# Substitutions in a minibinder against a cysteine-rich CPXCG protein

The target is the cysteine-rich CPXCG protein from Schleiferiaceae.

Target sequence: MEEFFFNCPYCYASVSILTEPLPGHYHYIEDCEVCCRPITLRYTVVLSPGGEVRILHFTATTDDEL

Starting binder sequence: SLMKMYEKIYKKFKKLAGKEPSLKEVKKFHKMVVEVMEKVDPKEAKETKETIEERVKRFKKPEMMLRVIFKQFFRFMKEMMKKANN

Computed backbone of the complex, before any changes:
Amino acid sequence: MEEFFFNCPYCYASVSILTEPLPGHYHYIEDCEVCCRPITLRYTVVLSPGGEVRILHFTATTDDEL
Amino acid sequence: SLMKMYEKIYKKFKKLAGKEPSLKEVKKFHKMVVEVMEKVDPKEAKETKETIEERVKRFKKPEMMLRVIFKQFFRFMKEMMKKANN
């Protein structure tokens, strides 16, 4: 399991998610650990040749973007 | 071992996170996490417990409280495993 840091699109605080070493495409909502507003997360998990987890195409968006 | 203690909490977290946990279940999980942290390093456990309590009170959803508790536990155990390797 790996911790990935990003900035909340609402309050801009540095926050993180925990990701499992399971390749795939992820799309879900998680509340900000600082401001508690719902962040829409999208990203892809891949494993490098050494088995290291990499996060690709990461986006964190607000629900106000509609 | 540190890994066995981590795996015990991780398995419980996964079980609760796979459904909608009640507040009572989250409070029980919090106590379990604190007990494990105190066995590993009582001084660092006190600091982590205080952080958990401050952040958890900001959420209304038990699922989000559960995730915050586990994230703080993960950081605590990662730091303890790093110390054990040095």

All structures and binding outcomes here are computed predictions, not measurements.

Step 1. p.Lys61Glu is likely, relative to the starting design, detrimental to binding the target. Lys61, in a binder loop, only grazes target Asp31, and the variant cannot be placed on the target with confidence. A negative charge beside that aspartate plausibly causes repulsion. The starting sequence remains the working design.

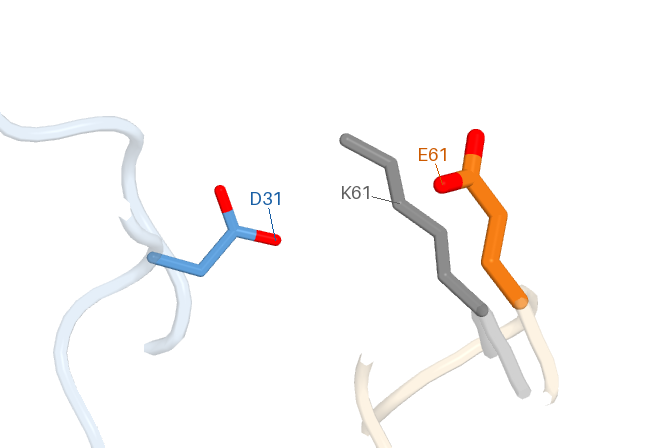
p.Lys61Glu near target Asp31, with the old side chain in gray, the new one in orange and target residues in blue. Each close-up shows one of several predicted models, with close polar atoms joined by dashes; a bond that most other predictions lack is treated as absent in the text.

Step 2. When p.Arg67His/p.Phe70Leu is introduced, the complex is predicted to be weaker. In binder helix 4, Arg67 forms a salt bridge with target Glu30, and Phe70 rests against target Met1 and Leu18. The variant has no reliable pose. Histidine, shorter and mostly uncharged, would be a poor partner for the glutamate, but this step cannot separate the two substitutions. Both are dropped.

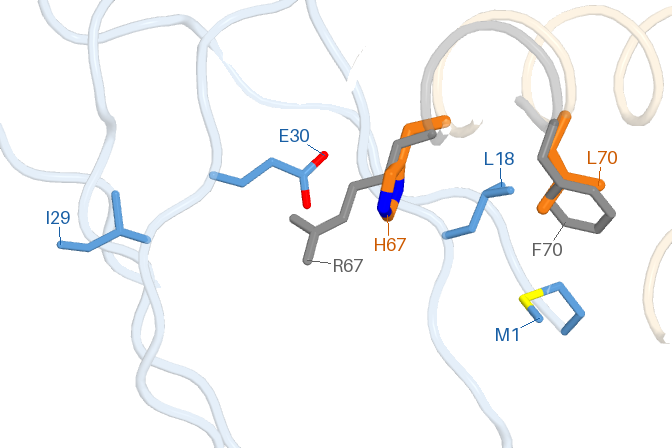
p.Arg67His/p.Phe70Leu with target Met1, Leu18, Ile29 and Glu30.

Step 3. With p.Arg75Met, predicted binding suffers. Arg75 in binder helix 4 lies against target Glu3, forms salt bridges with Glu3 and Glu33, and hydrogen-bonds to Ser16. Methionine offers a long side chain without the charge or the hydrogen-bond donors, which probably explains why no dependable binding mode emerges. Arg75 stays.

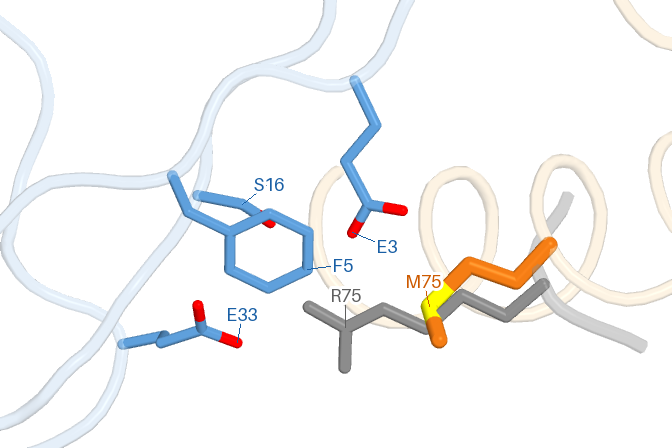
p.Arg75Met with target Glu3, Phe5, Ser16 and Glu33.

Step 4. When p.Val68Phe is introduced into the working design, predicted binding is greatly improved. Val68 in binder helix 4 has no consistent target contact, whereas phenylalanine packs against target Glu33. Binder Met64 gains contact with target Glu30, while binder Arg55 loses its salt bridge to Glu33. The larger ring seems to fill space that valine cannot reach; even a glutamate has methylene groups to pack against. The substitution is carried forward.

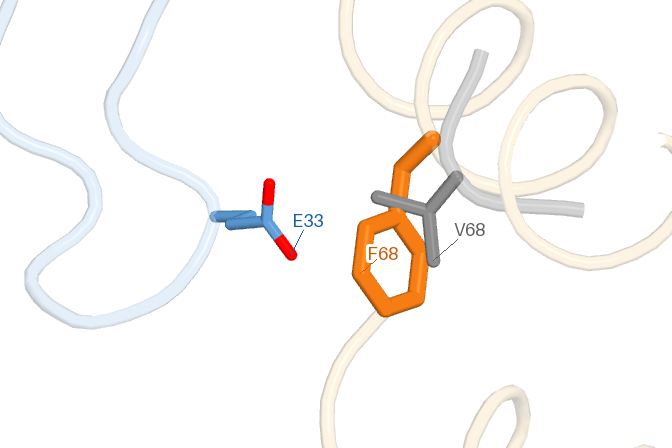
p.Val68Phe beside target Glu33.

Step 5. p.Arg58Gln/p.Lys71Gln is expected, relative to the working design, to be severely detrimental to binding. Arg58 in binder helix 3 hydrogen-bonds to the backbone of target Val34 and leans on Cys36. Lys71 in binder helix 4 bonds to the backbone of target Ser16, touches Leu18, and pairs with Glu30 and Glu33. The variant yields no trustworthy pose, plausibly because two positive charges are withdrawn from an acidic surface. Neither substitution is kept.

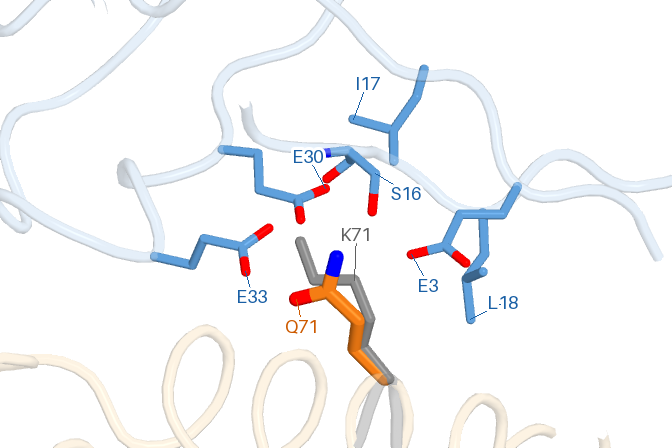
p.Lys71Gln, overlaid on the earlier design's pose, with target Ser16, Leu18, Glu30 and Glu33.

Step 6. When p.Phe70Lys/p.Gln72Tyr is introduced, the modelled complex is weaker. In binder helix 4, lysine still meets target Met1 and Leu18, and tyrosine only brushes target Glu33, as glutamine does. Binder Lys71 loses its salt bridge to target Glu30. A charged residue may suit the nonpolar Met1 and Leu18 patch poorly, although the tyrosine could also contribute. The working design stands.

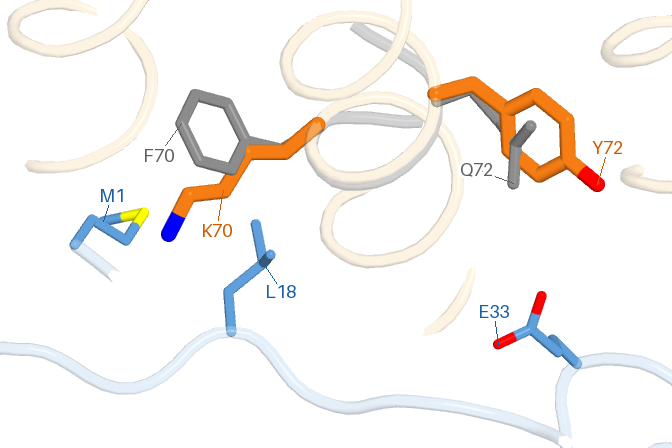
p.Phe70Lys/p.Gln72Tyr with target Met1, Leu18 and Glu33.

Step 7. With p.Tyr10Lys/p.Glu25Asp/p.Lys61His, predicted binding improves. In binder helix 1, Lys10 preserves the tyrosine's contact with target Met1 and replaces its hydrogen bond to target Glu20 with a salt bridge. Binder positions 25, in helix 2, and 61, in the loop, have no persistent target contact before or after. The new charge pair is the most visible explanation, but it is not tested alone. All three substitutions enter the working design.

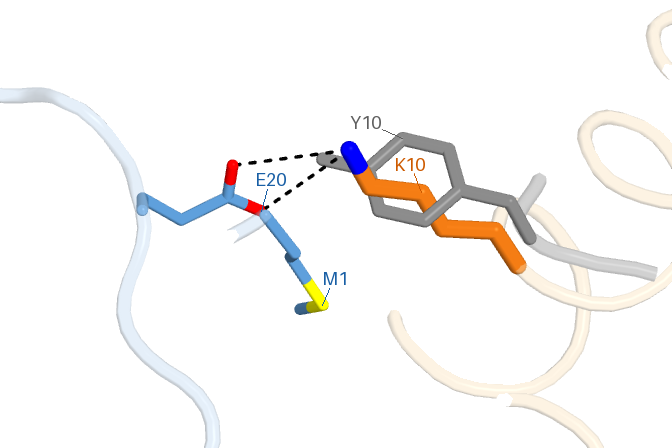
p.Tyr10Lys with target Met1 and Glu20.

Step 8. When p.Gly18Ala/p.Phe59Met is introduced into the working design, predicted binding is greatly weakened. Gly18 in binder helix 1 makes no lasting target contact, while Phe59 in the binder loop covers target Asp31 and Cys36. The variant cannot be positioned reliably. Losing the ring might loosen the loop, or alanine might disturb a backbone shape that needs glycine; the contacts do not settle the question. The pair is discarded.

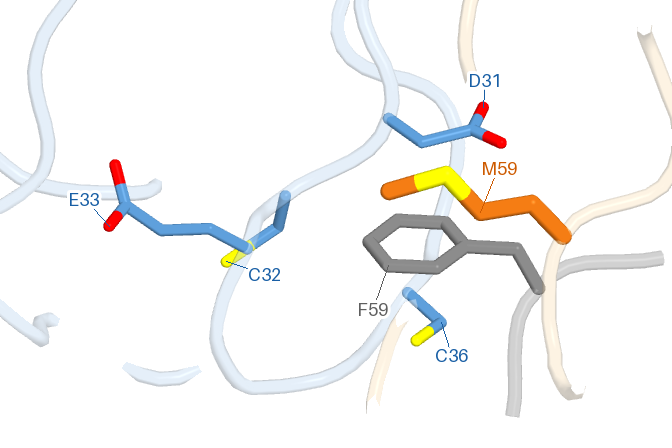
p.Phe59Met with target Asp31, Cys32, Glu33 and Cys36.

Step 9. p.Phe59Met/p.Met64Ser is predicted to be beneficial for binding, relative to the working design. In the binder loop, Met59 retains the packing against target Asp31 and Cys36. In helix 4, Met64 lies against target Glu30 and Asp31, whereas serine touches Asp31 and hydrogen-bonds to its backbone. The backbones of binder Lys60 and His61 now also bond to Asp31, and binder Arg55 to the backbone of target Glu33. In exchange, binder Lys10 and Lys71 lose their salt bridges to target Glu20 and Glu30 respectively, and binder Arg75 stops packing against target Glu3. The small serine may let the loop settle closer, though its effect is not isolated. Both substitutions are kept. Since methionine is acceptable here, suspicion for step 8 shifts toward p.Gly18Ala.

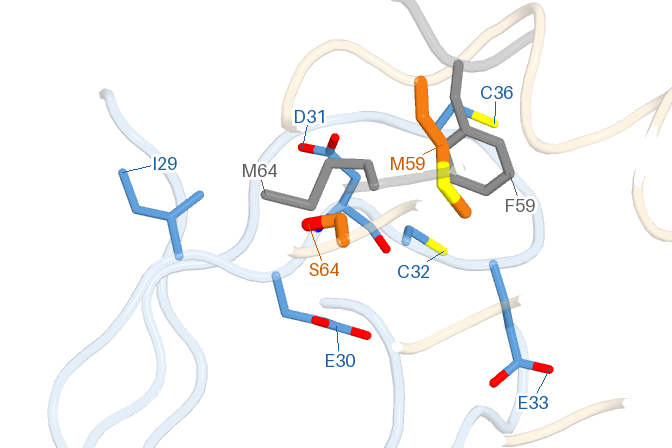
p.Phe59Met/p.Met64Ser with target Ile29 through Glu33 and Cys36.

Step 10. When p.Glu38Met is introduced, the complex is predicted to be about as tight as before. Neither side chain at this position in binder helix 2 engages the target steadily. Binder Arg58 loses its hydrogen bond to the backbone of target Val34 at no evident cost. Glu38 stays.

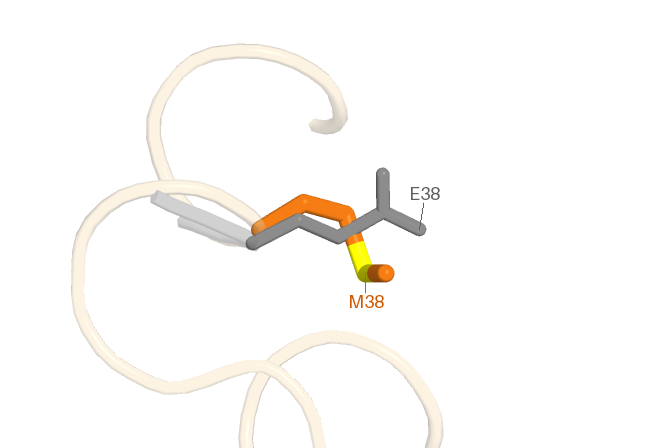
p.Glu38Met, with no target residue near enough to draw.

Step 11. With p.Glu63Pro/p.Gln72Leu, computed binding improves. Neither position in binder helix 4 holds a target contact before or after. However, binder Ser64 gains a hydrogen bond to the backbone of target Ile29 and packing against Glu30, while binder Arg58 releases the backbone of target Val34. The benefit appears indirect: proline often suits the start of a helix and might steady the neighboring serine, though leucine may also contribute. Both are carried forward.

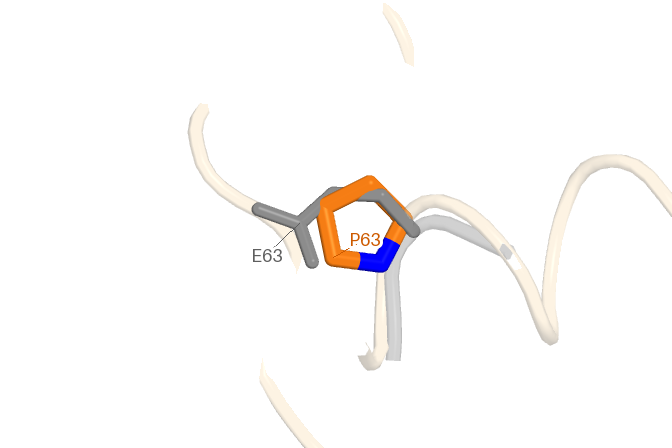
p.Glu63Pro, with no target residue close enough to show.

Step 12. When p.Lys14Arg/p.Arg55Val/p.Arg67Leu is introduced into the working design, predicted binding is sharply weakened. Binder Lys14 (helix 1) pairs with target Glu20, and binder Arg55 (helix 3) bonds to the backbone of target Glu33. Binder Arg67 (helix 4) lies on target Tyr28, bonds to the Ile29 backbone and pairs with Glu30. No convincing pose remains. The two nonpolar replacements remove charge and hydrogen-bond donors, making them likelier causes than the conservative change at 14. None is retained.

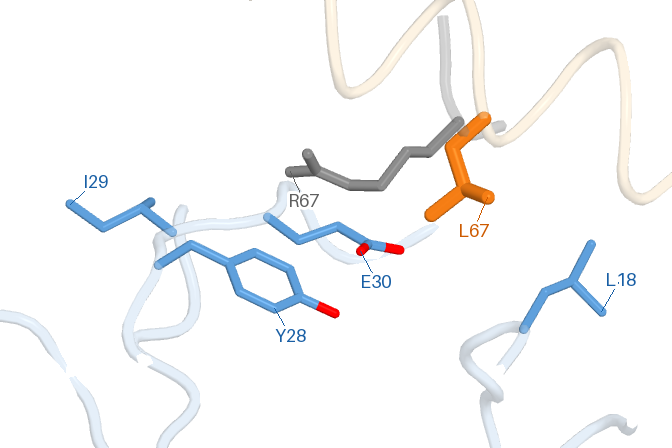
p.Arg67Leu with target Leu18, Tyr28, Ile29 and Glu30.

Step 13. p.Phe70Leu is expected to be neutral for binding, relative to the working design. Leucine in binder helix 4 covers target Met1 and Leu18 as phenylalanine does. Binder Phe74 gains contact with target Glu3, and binder Phe13 loses contact with target Met1. The patch seems to need a nonpolar partner but not an aromatic one. This points toward p.Arg67His as the liability in step 2, albeit in a different background. Phe70 stays.

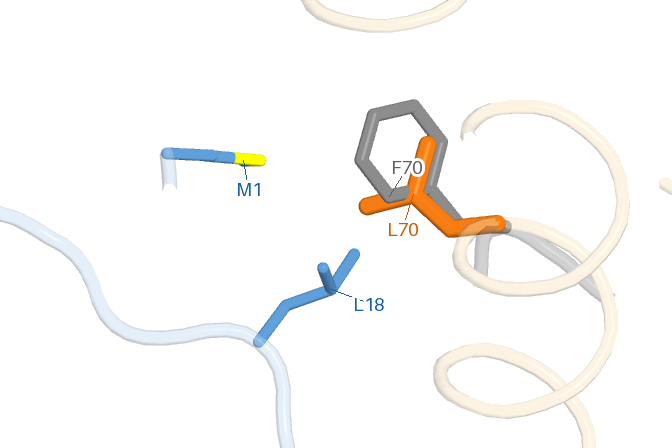
p.Phe70Leu with target Met1 and Leu18.

Step 14. When p.Arg55Phe/p.Ser64Ala/p.Lys71Val is introduced, the modelled complex is far weaker. All three original residues, in binder helices 3 and 4, hydrogen-bond to the target's backbone: Arg55 at Glu33, Ser64 at Ile29 and Asp31, and Lys71 at Ser16. The lysine also pairs with target Glu33. None of the new side chains can make these bonds, which probably explains the lack of a credible pose, although their shares are unknown. All are dropped.

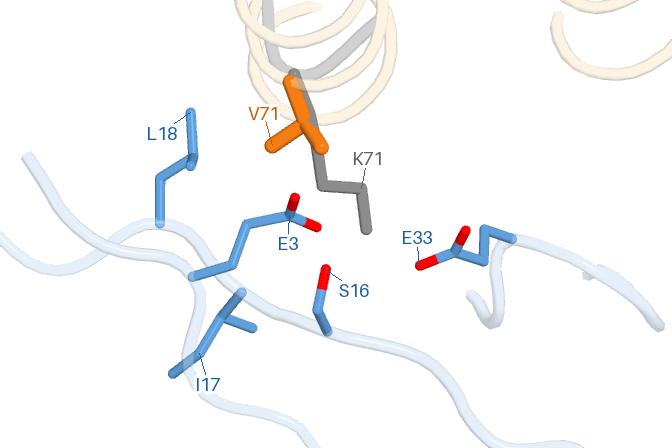
p.Lys71Val, overlaid on the earlier design's pose, with target Ser16, Leu18 and Glu33.

Step 15. With p.Arg58Asn/p.Met59Asn, predicted binding suffers heavily. Where binder helix 3 meets the loop, Arg58 packs against target Cys36, and Met59 against target Asp31 and Cys36; the shorter asparagines scarcely reach these partners. Binder Lys60 and His61 lose their hydrogen bonds to Asp31, and a new bond from binder Lys71 to target Ser16 does not compensate. Larger side chains here apparently help seat the loop. The working design is unchanged.

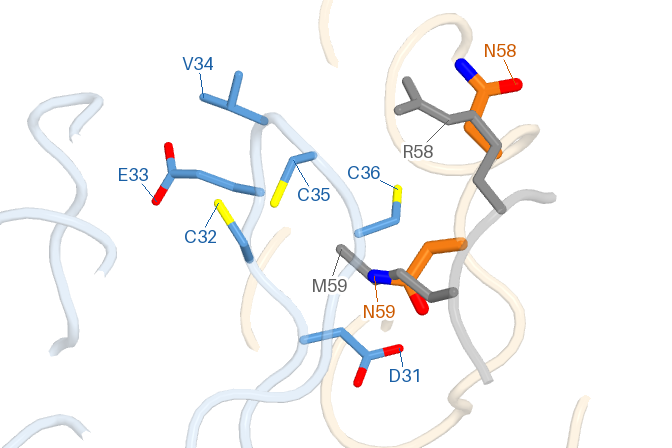
p.Arg58Asn/p.Met59Asn with target Asp31 through Cys36.

Step 16. When p.Phe13Gly is introduced into the working design, predicted binding is left essentially unchanged. Phe13 in binder helix 1 touches target Met1; glycine does not, and binder Lys10 also loses contact with that methionine. This packing therefore seems peripheral, perhaps because binder Phe70 and Phe74 still cover the same residue. The substitution is not adopted.

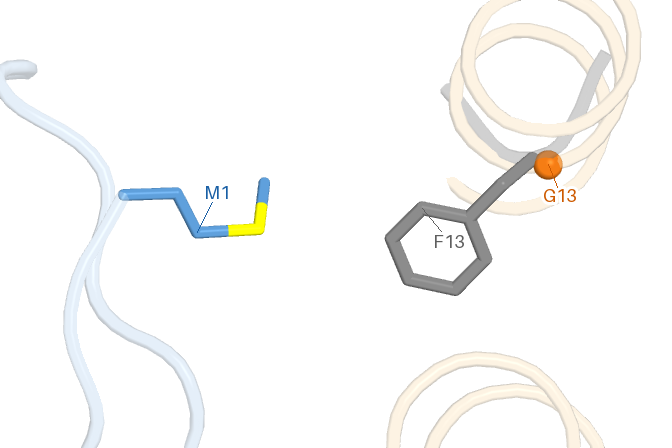
p.Phe13Gly beside target Met1.

Step 17. p.Arg58Glu/p.Lys71Asn is predicted to be strongly detrimental to binding, relative to the working design. Arg58 in binder helix 3 rests on target Cys36, while Lys71 in helix 4 engages target Ser16, Leu18 and Glu33. The variant finds no well-defined placement. Glutamate brings negative charge toward an acidic target, and asparagine lacks lysine's reach and charge, so either could be responsible. Neither is kept.

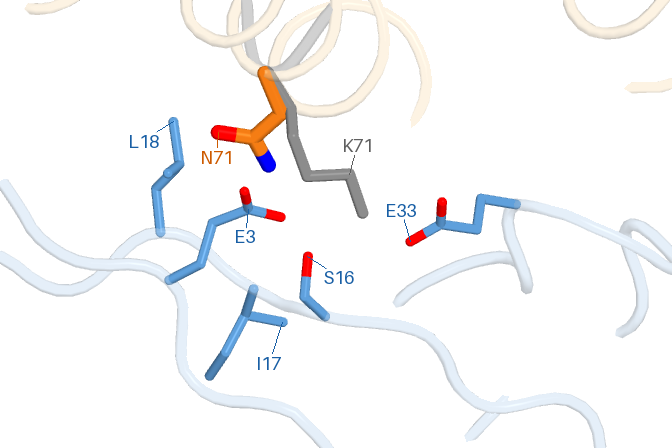
p.Lys71Asn, overlaid on the earlier design's pose, with target Ser16, Leu18 and Glu33.

The best design overall comes from step 11 and carries p.Tyr10Lys/p.Glu25Asp/p.Phe59Met/p.Lys61His/p.Glu63Pro/p.Met64Ser/p.Val68Phe/p.Gln72Leu. It is predicted to bind far better than the starting design, with a confidently modelled interface.

Final binder sequence: SLMKMYEKIKKKFKKLAGKEPSLKDVKKFHKMVVEVMEKVDPKEAKETKETIEERVKRMKHPPSMLRFIFKLFFRFMKEMMKKANN

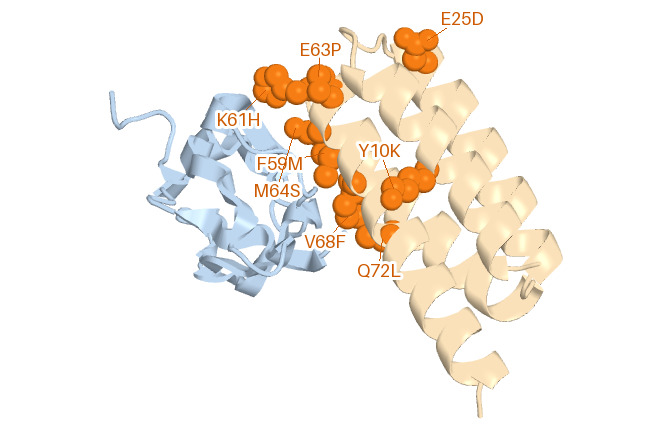
The final complex, with the target in pale blue, the binder in pale orange and side chains that differ from the start as orange spheres.

The predictions favor a binder that meets this acidic target with long, positive side chains from helix 4: Arg67 for target Glu30, Lys71 for Glu33 and the Ser16 backbone, and Arg75 for Glu3 and Glu33. Of these, only Arg75 is tested alone. They also favor phenylalanine at binder position 68, against target Glu33, and nonpolar cover for target Met1 and Leu18, supplied by binder Phe74 and either phenylalanine or leucine at 70.

Around target Asp31 and Cys36, the favored binder combines a small hydrogen-bonding serine at 64 with substantial side chains at 58 and 59, such as arginine and methionine, and a loop whose backbone bonds to Asp31. Binder Pro63 and Leu72 help as a pair without direct contact, while positions 13 and 38 tolerate the changes tried.

The predictions disfavor glutamate at binder position 61 and loss of the arginine at 75. On the less direct evidence of combined substitutions, they also argue against removing the charges at 67 and 71, shortening 58 and 59, placing lysine at 70, or replacing Gly18 with alanine.